Side-chain recognition between a minibinder and a GIY-YIG domain-containing protein

The target, a GIY-YIG domain-containing protein from Bacillota: MSYKSIPWHFRNNKNRKKGKKNKGKHPSLVVGVTADNENYINIGLTHQKKRGHHNNIQISNPQNWKEKSYLRDDVREDPKRLMDEILIGYNLNPKDIKKVHKLIEKYKKKNSR

The starting binder, of 76 residues: MKKEIKEALKEMKKMQRKTAKKNGYTEIKFKKKITKEILSGKKYYVVQLTAIIKSKKKTDSMSMATFVPIDEDDED

This is the structural model for those sequences.
Amino acid sequence: MSYKSIPWHFRNNKNRKKGKKNKGKHPSLVVGVTADNENYINIGLTHQKKRGHHNNIQISNPQNWKEKSYLRDDVREDPKRLMDEILIGYNLNPKDIKKVHKLIEKYKKKNSR
Amino acid sequence: MKKEIKEALKEMKKMQRKTAKKNGYTEIKFKKKITKEILSGKKYYVVQLTAIIKSKKKTDSMSMATFVPIDEDDED
Repeated sequence: MSYKSIPWHFRNNKNRKKGKKNKGKHPSLVVGVTADNENYINIGLTHQKKRGHHNNIQISNPQNWKEKSYLRDDVREDPKRLMDEILIGYNLNPKDIKKVHKLIEKYKKKNSR
Repeated sequence: MKKEIKEALKEMKKMQRKTAKKNGYTEIKFKKKITKEILSGKKYYVVQLTAIIKSKKKTDSMSMATFVPIDEDDED
């Protein structure tokens, strides 16, 4: 299939555009690459508990932020050239690994059928 | 230490060294943490590597994680 796991790390996703205030500050957790090696498979971070009718998944803050951090529940594929360099200062708490893994497994099922 | 864990650490170090150098950091130290976890009913070594990076003006960090399946024979 079209998923290859790589070391999990954070990057800004320049391909996420939401209105005119997209200033290139869309941190995302990269978890894999597509089989053609052209896209990063990634999960966006947000400080919003909800997005429309979807509850985002709370995690520990990857940086020293006051606002609570959430993973979006829609795993994305975005071109590598539009994912910025690896973010310094971002860390994933080991306690949140199960939550991320669940999202990845859901994504794999959806994309295999 | 298992060969697959050594290879995972090597890959993460390579990525973190490249990133640190590209961003002007001149010193790097690694802290590794290896734990066992059950993920979707399977056992894994969770291999986490944190780079602590320094320059003249600043210190920062970044971490990465990867997963090495545990075979039942290796568990014992």

The site on the target comprises Ile6 to His9, a loop from Ile86 to Leu92, and a helical surface bearing Pro94, Ile97, Lys98, His101 and Glu105. The binder's third strand makes backbone hydrogen bonds to the target's Trp8 and Gly89. Its first helix lies against Pro7, Ile86 and Ile88, while its first strand reaches the target's helix.

All structures and binding effects described here are computed with a model, and none is measured. Each trial makes one or more replacements in the parent, the best design up to that point.

The first trial, A65T, is predicted to give a better binder than the parent. Residue 65, in the binder's third strand, hydrogen bonds to the target's Trp8 backbone to backbone, both as alanine and as threonine, so the contacts do not explain the gain. Threonine's branched side chain favors an extended backbone and may steady the strand. A65T is carried forward.

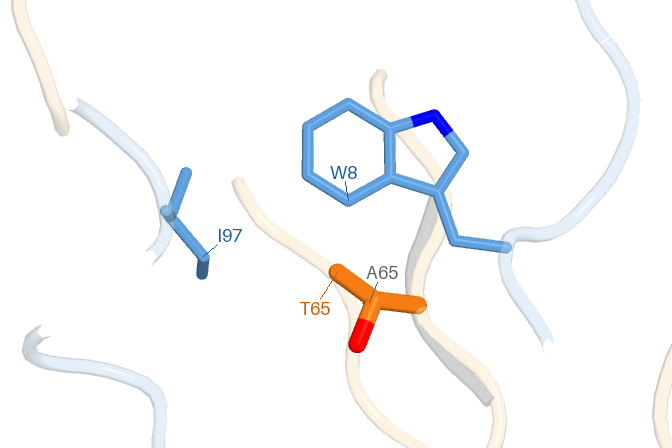
A65T beside the target's Trp8 and Ile97, with the old side chain in gray, the new one in orange and target residues in blue. Throughout, dashed lines are the polar contacts of just the one model drawn; the text goes by what most predictions agree on, which may be fewer bonds.

The predicted effect of M62F, S63T and T65A together is detrimental. All lie in the binder's third strand. Phe62 reaches the target's Ile86 as well as Ile88, Thr63 keeps serine's bonds to Asn91, and Ala65 keeps the backbone bond to Trp8. Elsewhere, the binder's Gln48 loses its hydrogen bond to the Leu92 backbone and Ser61 loses its bond to Asn91. These losses may contribute, as may undoing the threonine at 65. The parent stays.

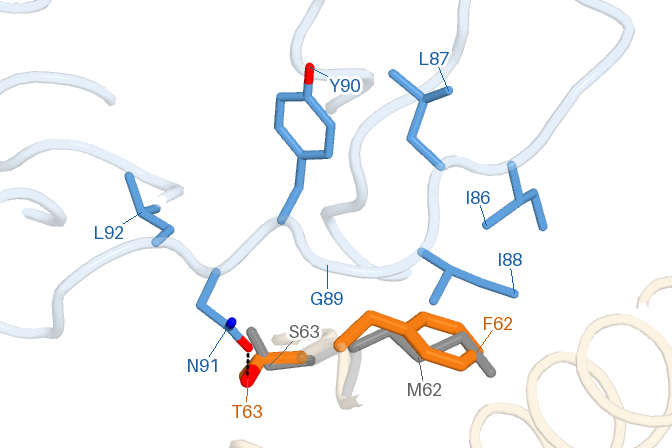
M62F and S63T with the target's loop from Ile86 to Leu92.

With M62F alone, affinity is expected to fall sharply. The ring again adds Ile86 to methionine's contact with Ile88, and the binder's Tyr44 and Val46 gain contacts on the target's helix. However, the binder's Glu11 and Met12 leave Pro7, and Met64 leaves His9. A rigid ring may shift the binder where a flexible methionine fits. The predicted loss exceeds that of the previous combination, a warning that effects need not add simply.

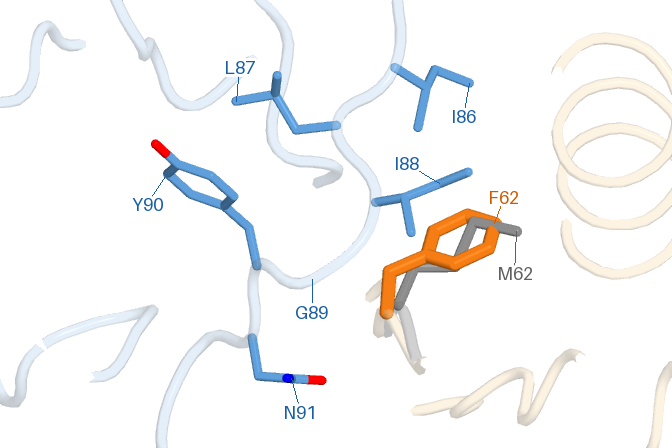
M62F with the target's loop from Ile86 to Asn91.

For M12F, K22N and L39A, predicted affinity is greatly diminished relative to the parent. In the binder's helix, Phe12 trades the target's Pro7 for Ile6 and Trp8, and the shorter, neutral Asn22 cannot keep lysine's salt bridge to Glu85. In the first strand, Ala39 still meets His101 but no longer reaches Lys98. New contacts form elsewhere, but others with Pro7, His9 and Leu92 disappear, and the cost cannot be assigned to one replacement.

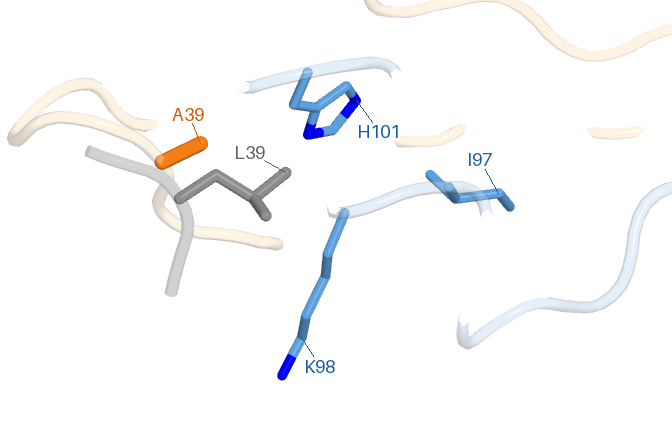
L39A near the target's Ile97, Lys98 and His101.

What Q48L does to binding, in the model, is leave it about as it is. Gln48, in the binder's second strand, hydrogen bonds to the backbone of the target's Leu92, whereas leucine has no polar group and only grazes Pro94. That bond seems dispensable, perhaps because it scarcely improves on bonding to water. The parent keeps glutamine.

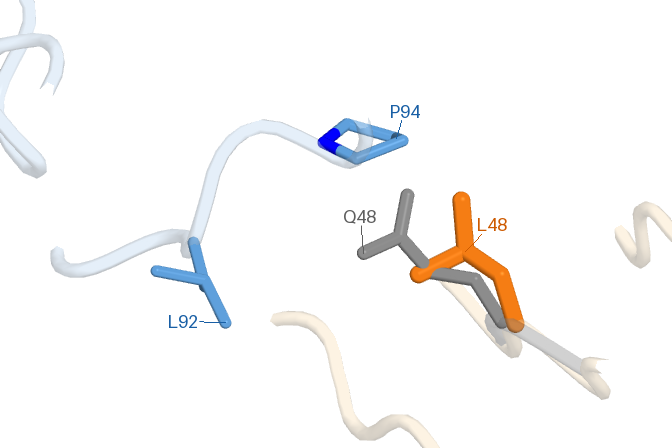
Q48L beside the target's Leu92 and Pro94.

Against the parent, S61T is predicted to leave the binder essentially unchanged. Serine and threonine at this third-strand position both pair with the backbone of the target's Gly89 and hydrogen bond to Asn91. The hydroxyl is preserved and the added methyl finds no new partner, so the parent stands.

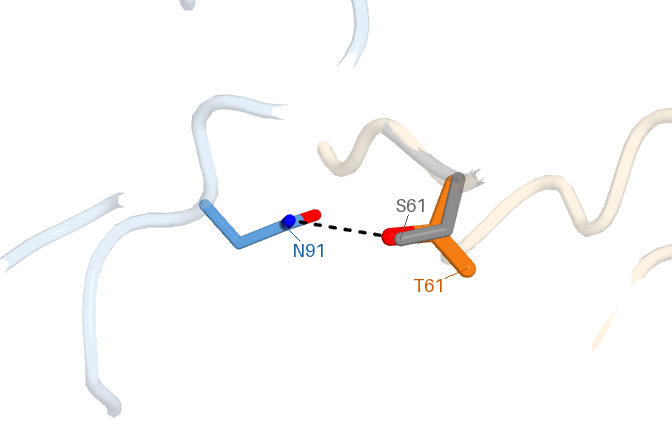
S61T next to the target's Asn91.

The computed effect of L39I, M62A and M64Y is severely detrimental. The model can no longer place the binder reliably, so only the old contacts are known: Leu39 against the target's Lys98 and His101, Met62 against Ile88, and Met64 among Pro7, His9 and Ile86. Alanine removes nonpolar surface, while tyrosine and isoleucine change its shape. Any of these could spoil the fit, and none is kept.

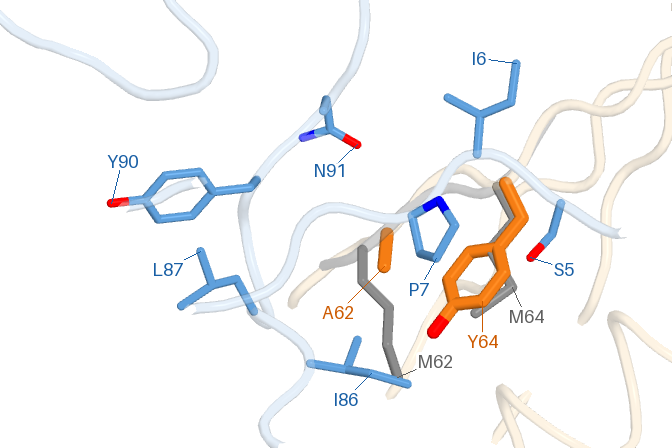
M64Y and M62A with target residues including Pro7, Ile86, Leu87 and Tyr90.

In the event of K33Q, predicted affinity stays put. Lys33, in the binder's first strand, has no persistent partner on the target, and glutamine merely brushes Pro94. A charge at this fringe of the interface appears to matter little, and the lysine remains.

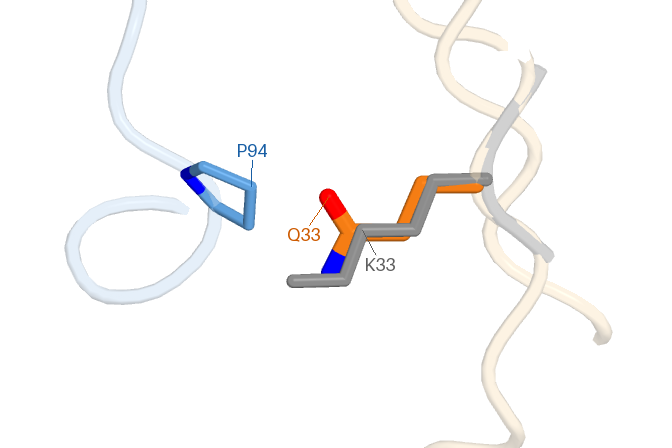
K33Q near the target's Pro94.

For S61A, computed affinity is retained at about the parent's level. Alanine gives up the hydrogen bond to the target's Asn91 but preserves the backbone pairing with Gly89. Since serine, threonine and alanine fare alike, the hydroxyl is probably optional. The parent is unchanged.

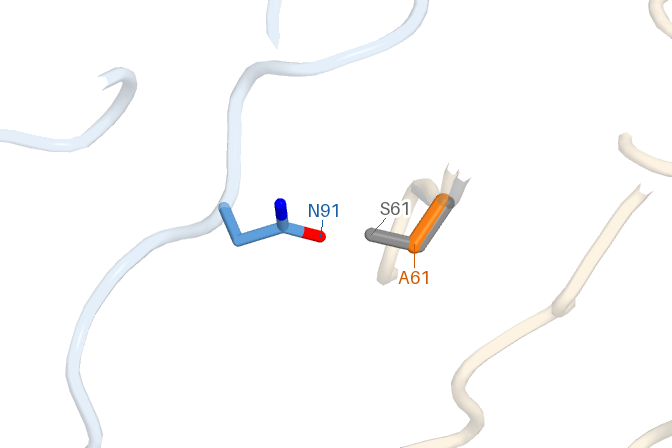
S61A next to the target's Asn91.

What S61T, S63N and F67M do to binding, as modelled, is strengthen it. Along the binder's third strand, Thr61 keeps serine's contacts. Asn63 gives up a side-chain hydrogen bond to the target's Asn91 but keeps its backbone bond and packing there, and its longer amide reaches the Leu92 backbone. Met67 stays against Trp8 and exchanges Ile97 for His101. Around them, the binder's Tyr44 settles on His101, Val46 on Ile97 and Thr65 on Trp8. S61T was neutral alone, which points toward the other replacements without separating them. All three enter the new parent.

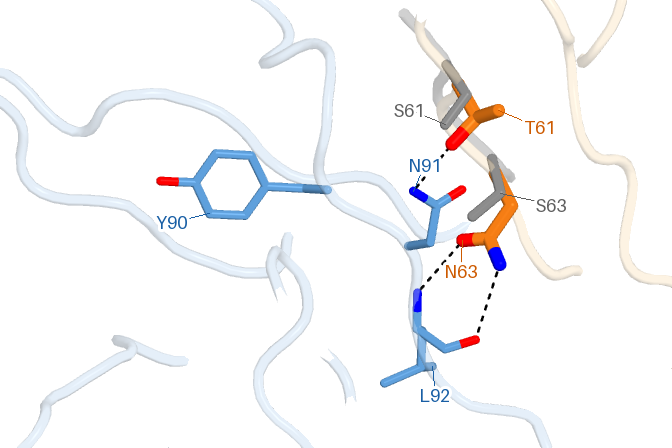
S63N and S61T with the target's Tyr90, Asn91 and Leu92.

Against this parent, D60W, N63I and M64H are predicted to make a far poorer binder, with no dependable bound arrangement. In the parent's third strand, Asp60 lies against the target's Ile88, Asn63 bonds to Asn91 and Leu92, and Met64 fits among Pro7, His9 and Ile86. Tryptophan adds much bulk, isoleucine cannot make the amide's hydrogen bond, and histidine puts a polar ring in place of a nonpolar chain. Their separate costs are unknown, and the set is dropped.

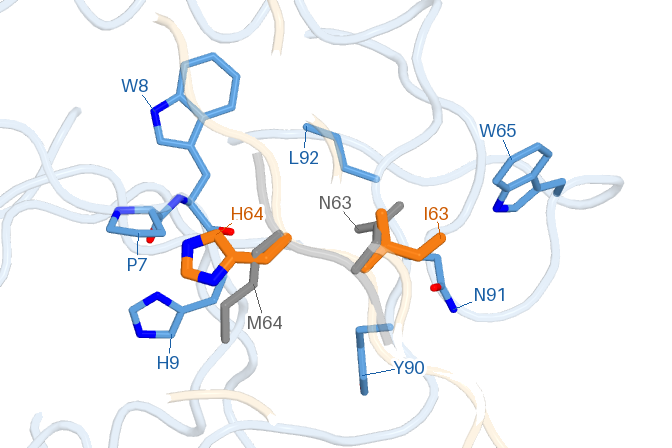
N63I and M64H, overlaid on the parent's pose, with target residues including Pro7, His9, Asn91 and Leu92.

The effect of E11D, V46P and T66I on modelled binding is strongly unfavorable, and again the binder finds no reliable position. In the parent, Glu11 of the helix rests on the target's Pro7, Thr66 of the third strand only skims it, and Val46 of the second strand meets Ile97. Aspartate has less reach, and isoleucine removes a hydroxyl. Proline lacks a backbone NH and could disrupt the binder's own sheet, making it a plausible but unproven cause.

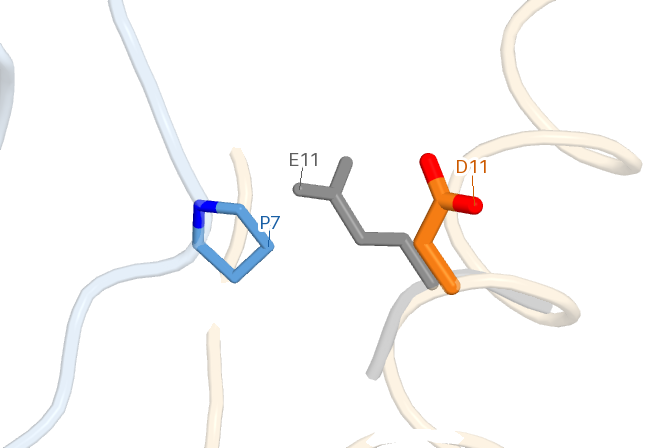
E11D, overlaid on the parent's pose, beside the target's Pro7.

With V46K, affinity will probably decrease. Lysine still touches the target's Ile97, but the binder's Met67 moves from His101 to Ile97, and Gln48 loses its bond to Leu92. A long, charged side chain likely suits this nonpolar patch less well than compact valine, which stays.

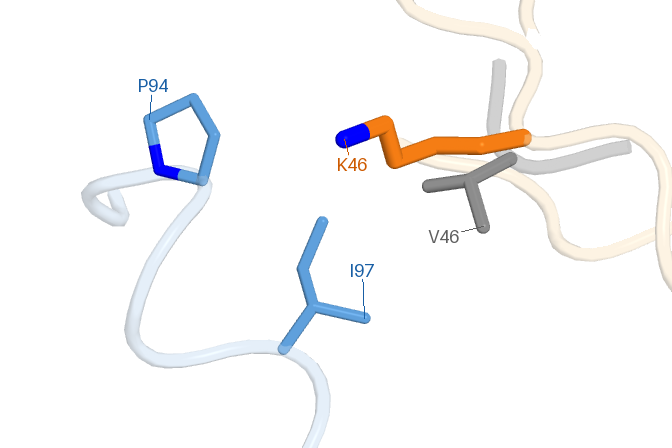
V46K against the target's Pro94 and Ile97.

For M64K, predicted affinity falls far below the parent's, and no trustworthy complex emerges. The binder's Met64 normally joins two parts of the site, Pro7 and His9 on one side and Ile86 on the other. Lysine is similarly long and flexible, so the likely difficulty is burying its charge. Methionine stays, and the result suggests that position 64 could also have contributed to the losses in the combinations with tyrosine and histidine.

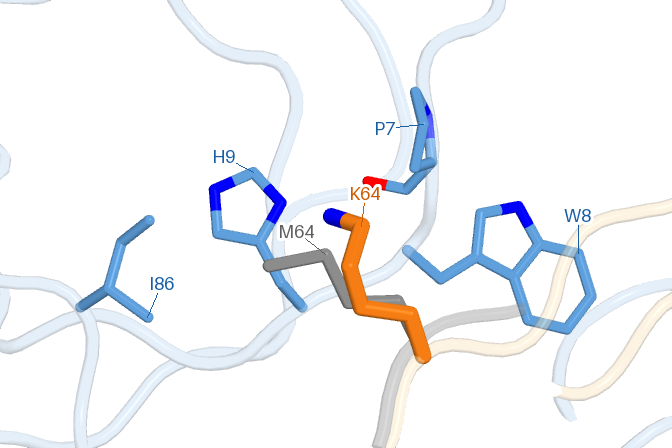
M64K, overlaid on the parent's pose, among the target's Pro7, Trp8, His9 and Ile86.

What M15G, T65F and M67L do to predicted binding is leave it much the same. Gly15, in the binder's helix, loses methionine's contacts with the target's Pro7 and His9. Phe65 keeps the backbone bond to Trp8 and extends threonine's packing on Trp8 and Ile97 to Leu92 and Pro94. Leu67 matches methionine against Trp8 and His101, while the Gln48 bond to Leu92 lapses. Gains at 65 may offset losses at 15, but neither is tested alone. The parent stands.

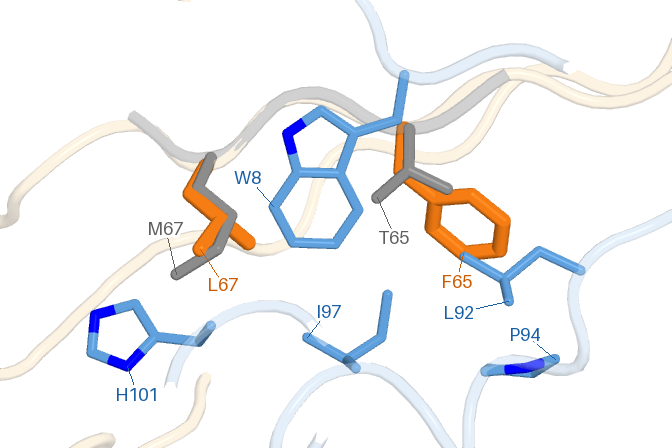
T65F and M67L with the target's Trp8, Leu92, Pro94, Ile97 and His101.

Against the parent, T65A is predicted to yield a poorer binder. The backbone bond to the target's Trp8 survives, but alanine loses the side-chain packing on Trp8 and Ile97. New contacts from the binder's Gln48 to Pro94 and Ile97 apparently do not compensate. This agrees with the first trial and suggests that the position rewards more than a methyl group. Threonine is kept.

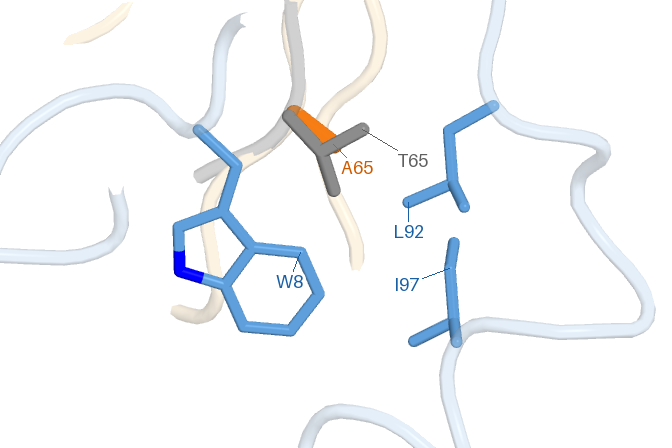
T65A beside the target's Trp8, Leu92 and Ile97.

The modelled effect of N63Q on binding is detrimental. Glutamine still lies against the target's Asn91 and bonds to the Leu92 backbone, but the bond from its own backbone to Asn91 is lost, as is the binder's Met62 contact with Ile88. The extra methylene may push the strand away from the loop, so asparagine remains.

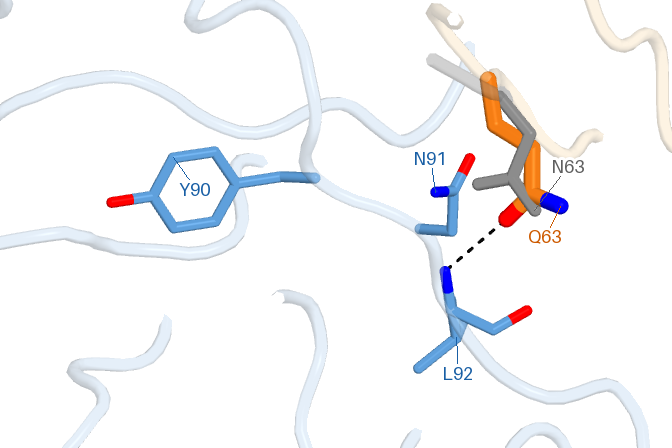
N63Q with the target's Tyr90, Asn91 and Leu92.

In the event of Y44F, affinity is expected to hold steady. Either ring, projecting from the binder's second strand, rests on the target's His101. The tyrosine hydroxyl thus seems to add little, and the parent is retained.

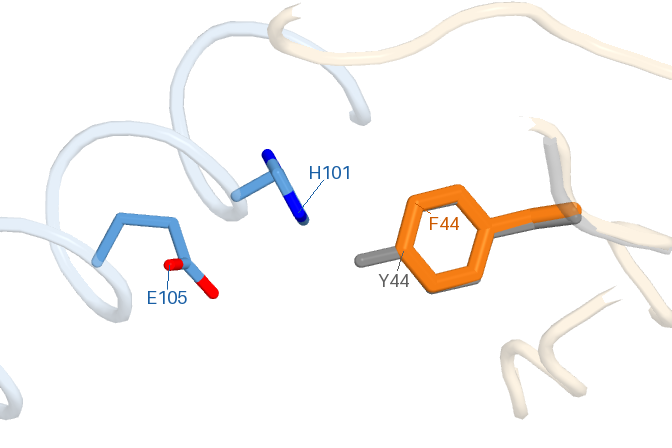
Y44F near the target's His101 and Glu105.

For E11R, M12Y and Y44F, predicted affinity is diminished relative to the parent. In the binder's helix, Arg11 reverses the charge and loses glutamate's contact with the target's Pro7, while the bulkier Tyr12 stays against that proline. Phe44 keeps His101, and the binder's Gln48 gains Pro94. Because Y44F was neutral alone, the helix replacements are the likelier cause, though their shares are unresolved.

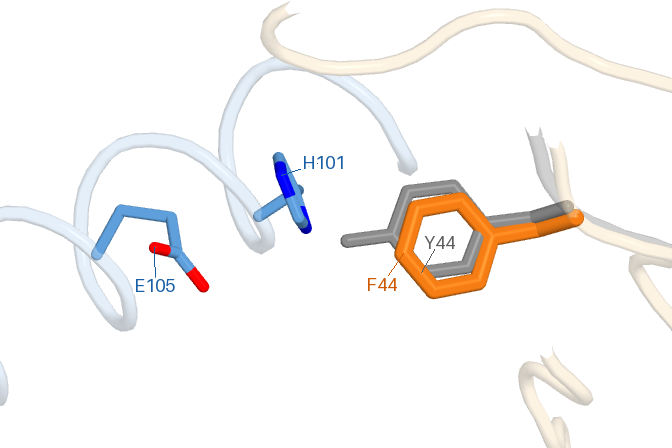
Y44F as part of this combination, with the target's His101 and Glu105.

The best design overall is the parent formed in the tenth trial, carrying S61T, S63N, A65T and F67M. It is predicted to bind far better than the starting design, with a confidently modelled interface.

Its sequence: MKKEIKEALKEMKKMQRKTAKKNGYTEIKFKKKITKEILSGKKYYVVQLTAIIKSKKKTDTMNMTTMVPIDEDDED

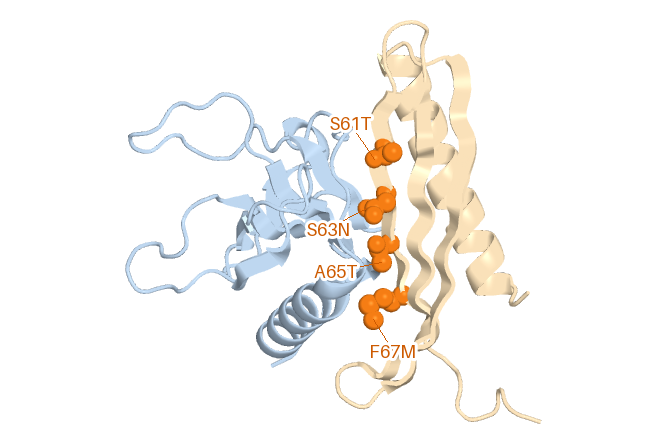
The whole final complex, with the target in pale blue, the binder in pale orange and the side chains that differ from the start as orange spheres.

For this target, the predictions favor a binder whose third strand carries the interface, anchored by backbone bonds from position 61 to the target's Gly89, from 63 to Asn91 and from 65 to Trp8. Along it they favor flexible, nonpolar methionines at 62 and 64, against Ile88 and among Pro7, His9 and Ile86. Asparagine suits 63, where it reaches the Leu92 backbone, and threonine suits 65, against Trp8 and Ile97. Methionine at 67 covers Trp8 and His101, though its own benefit is not isolated. Around the strand, the favored design keeps the binder's helix against Pro7, Ile86 and Ile88, a compact nonpolar residue at 46 against Ile97, and an aromatic ring at 44 against His101.

The side chains at 33, 48 and 61 appear tolerant of the changes tried. The predictions argue most strongly against lysine at 64 and phenylalanine at 62, and also against lysine at 46, glutamine at 63 and alanine at 65. Broadly, they favor keeping charge out of the nonpolar contacts and matching side-chain size to the site, so that a local gain does not cost contacts elsewhere.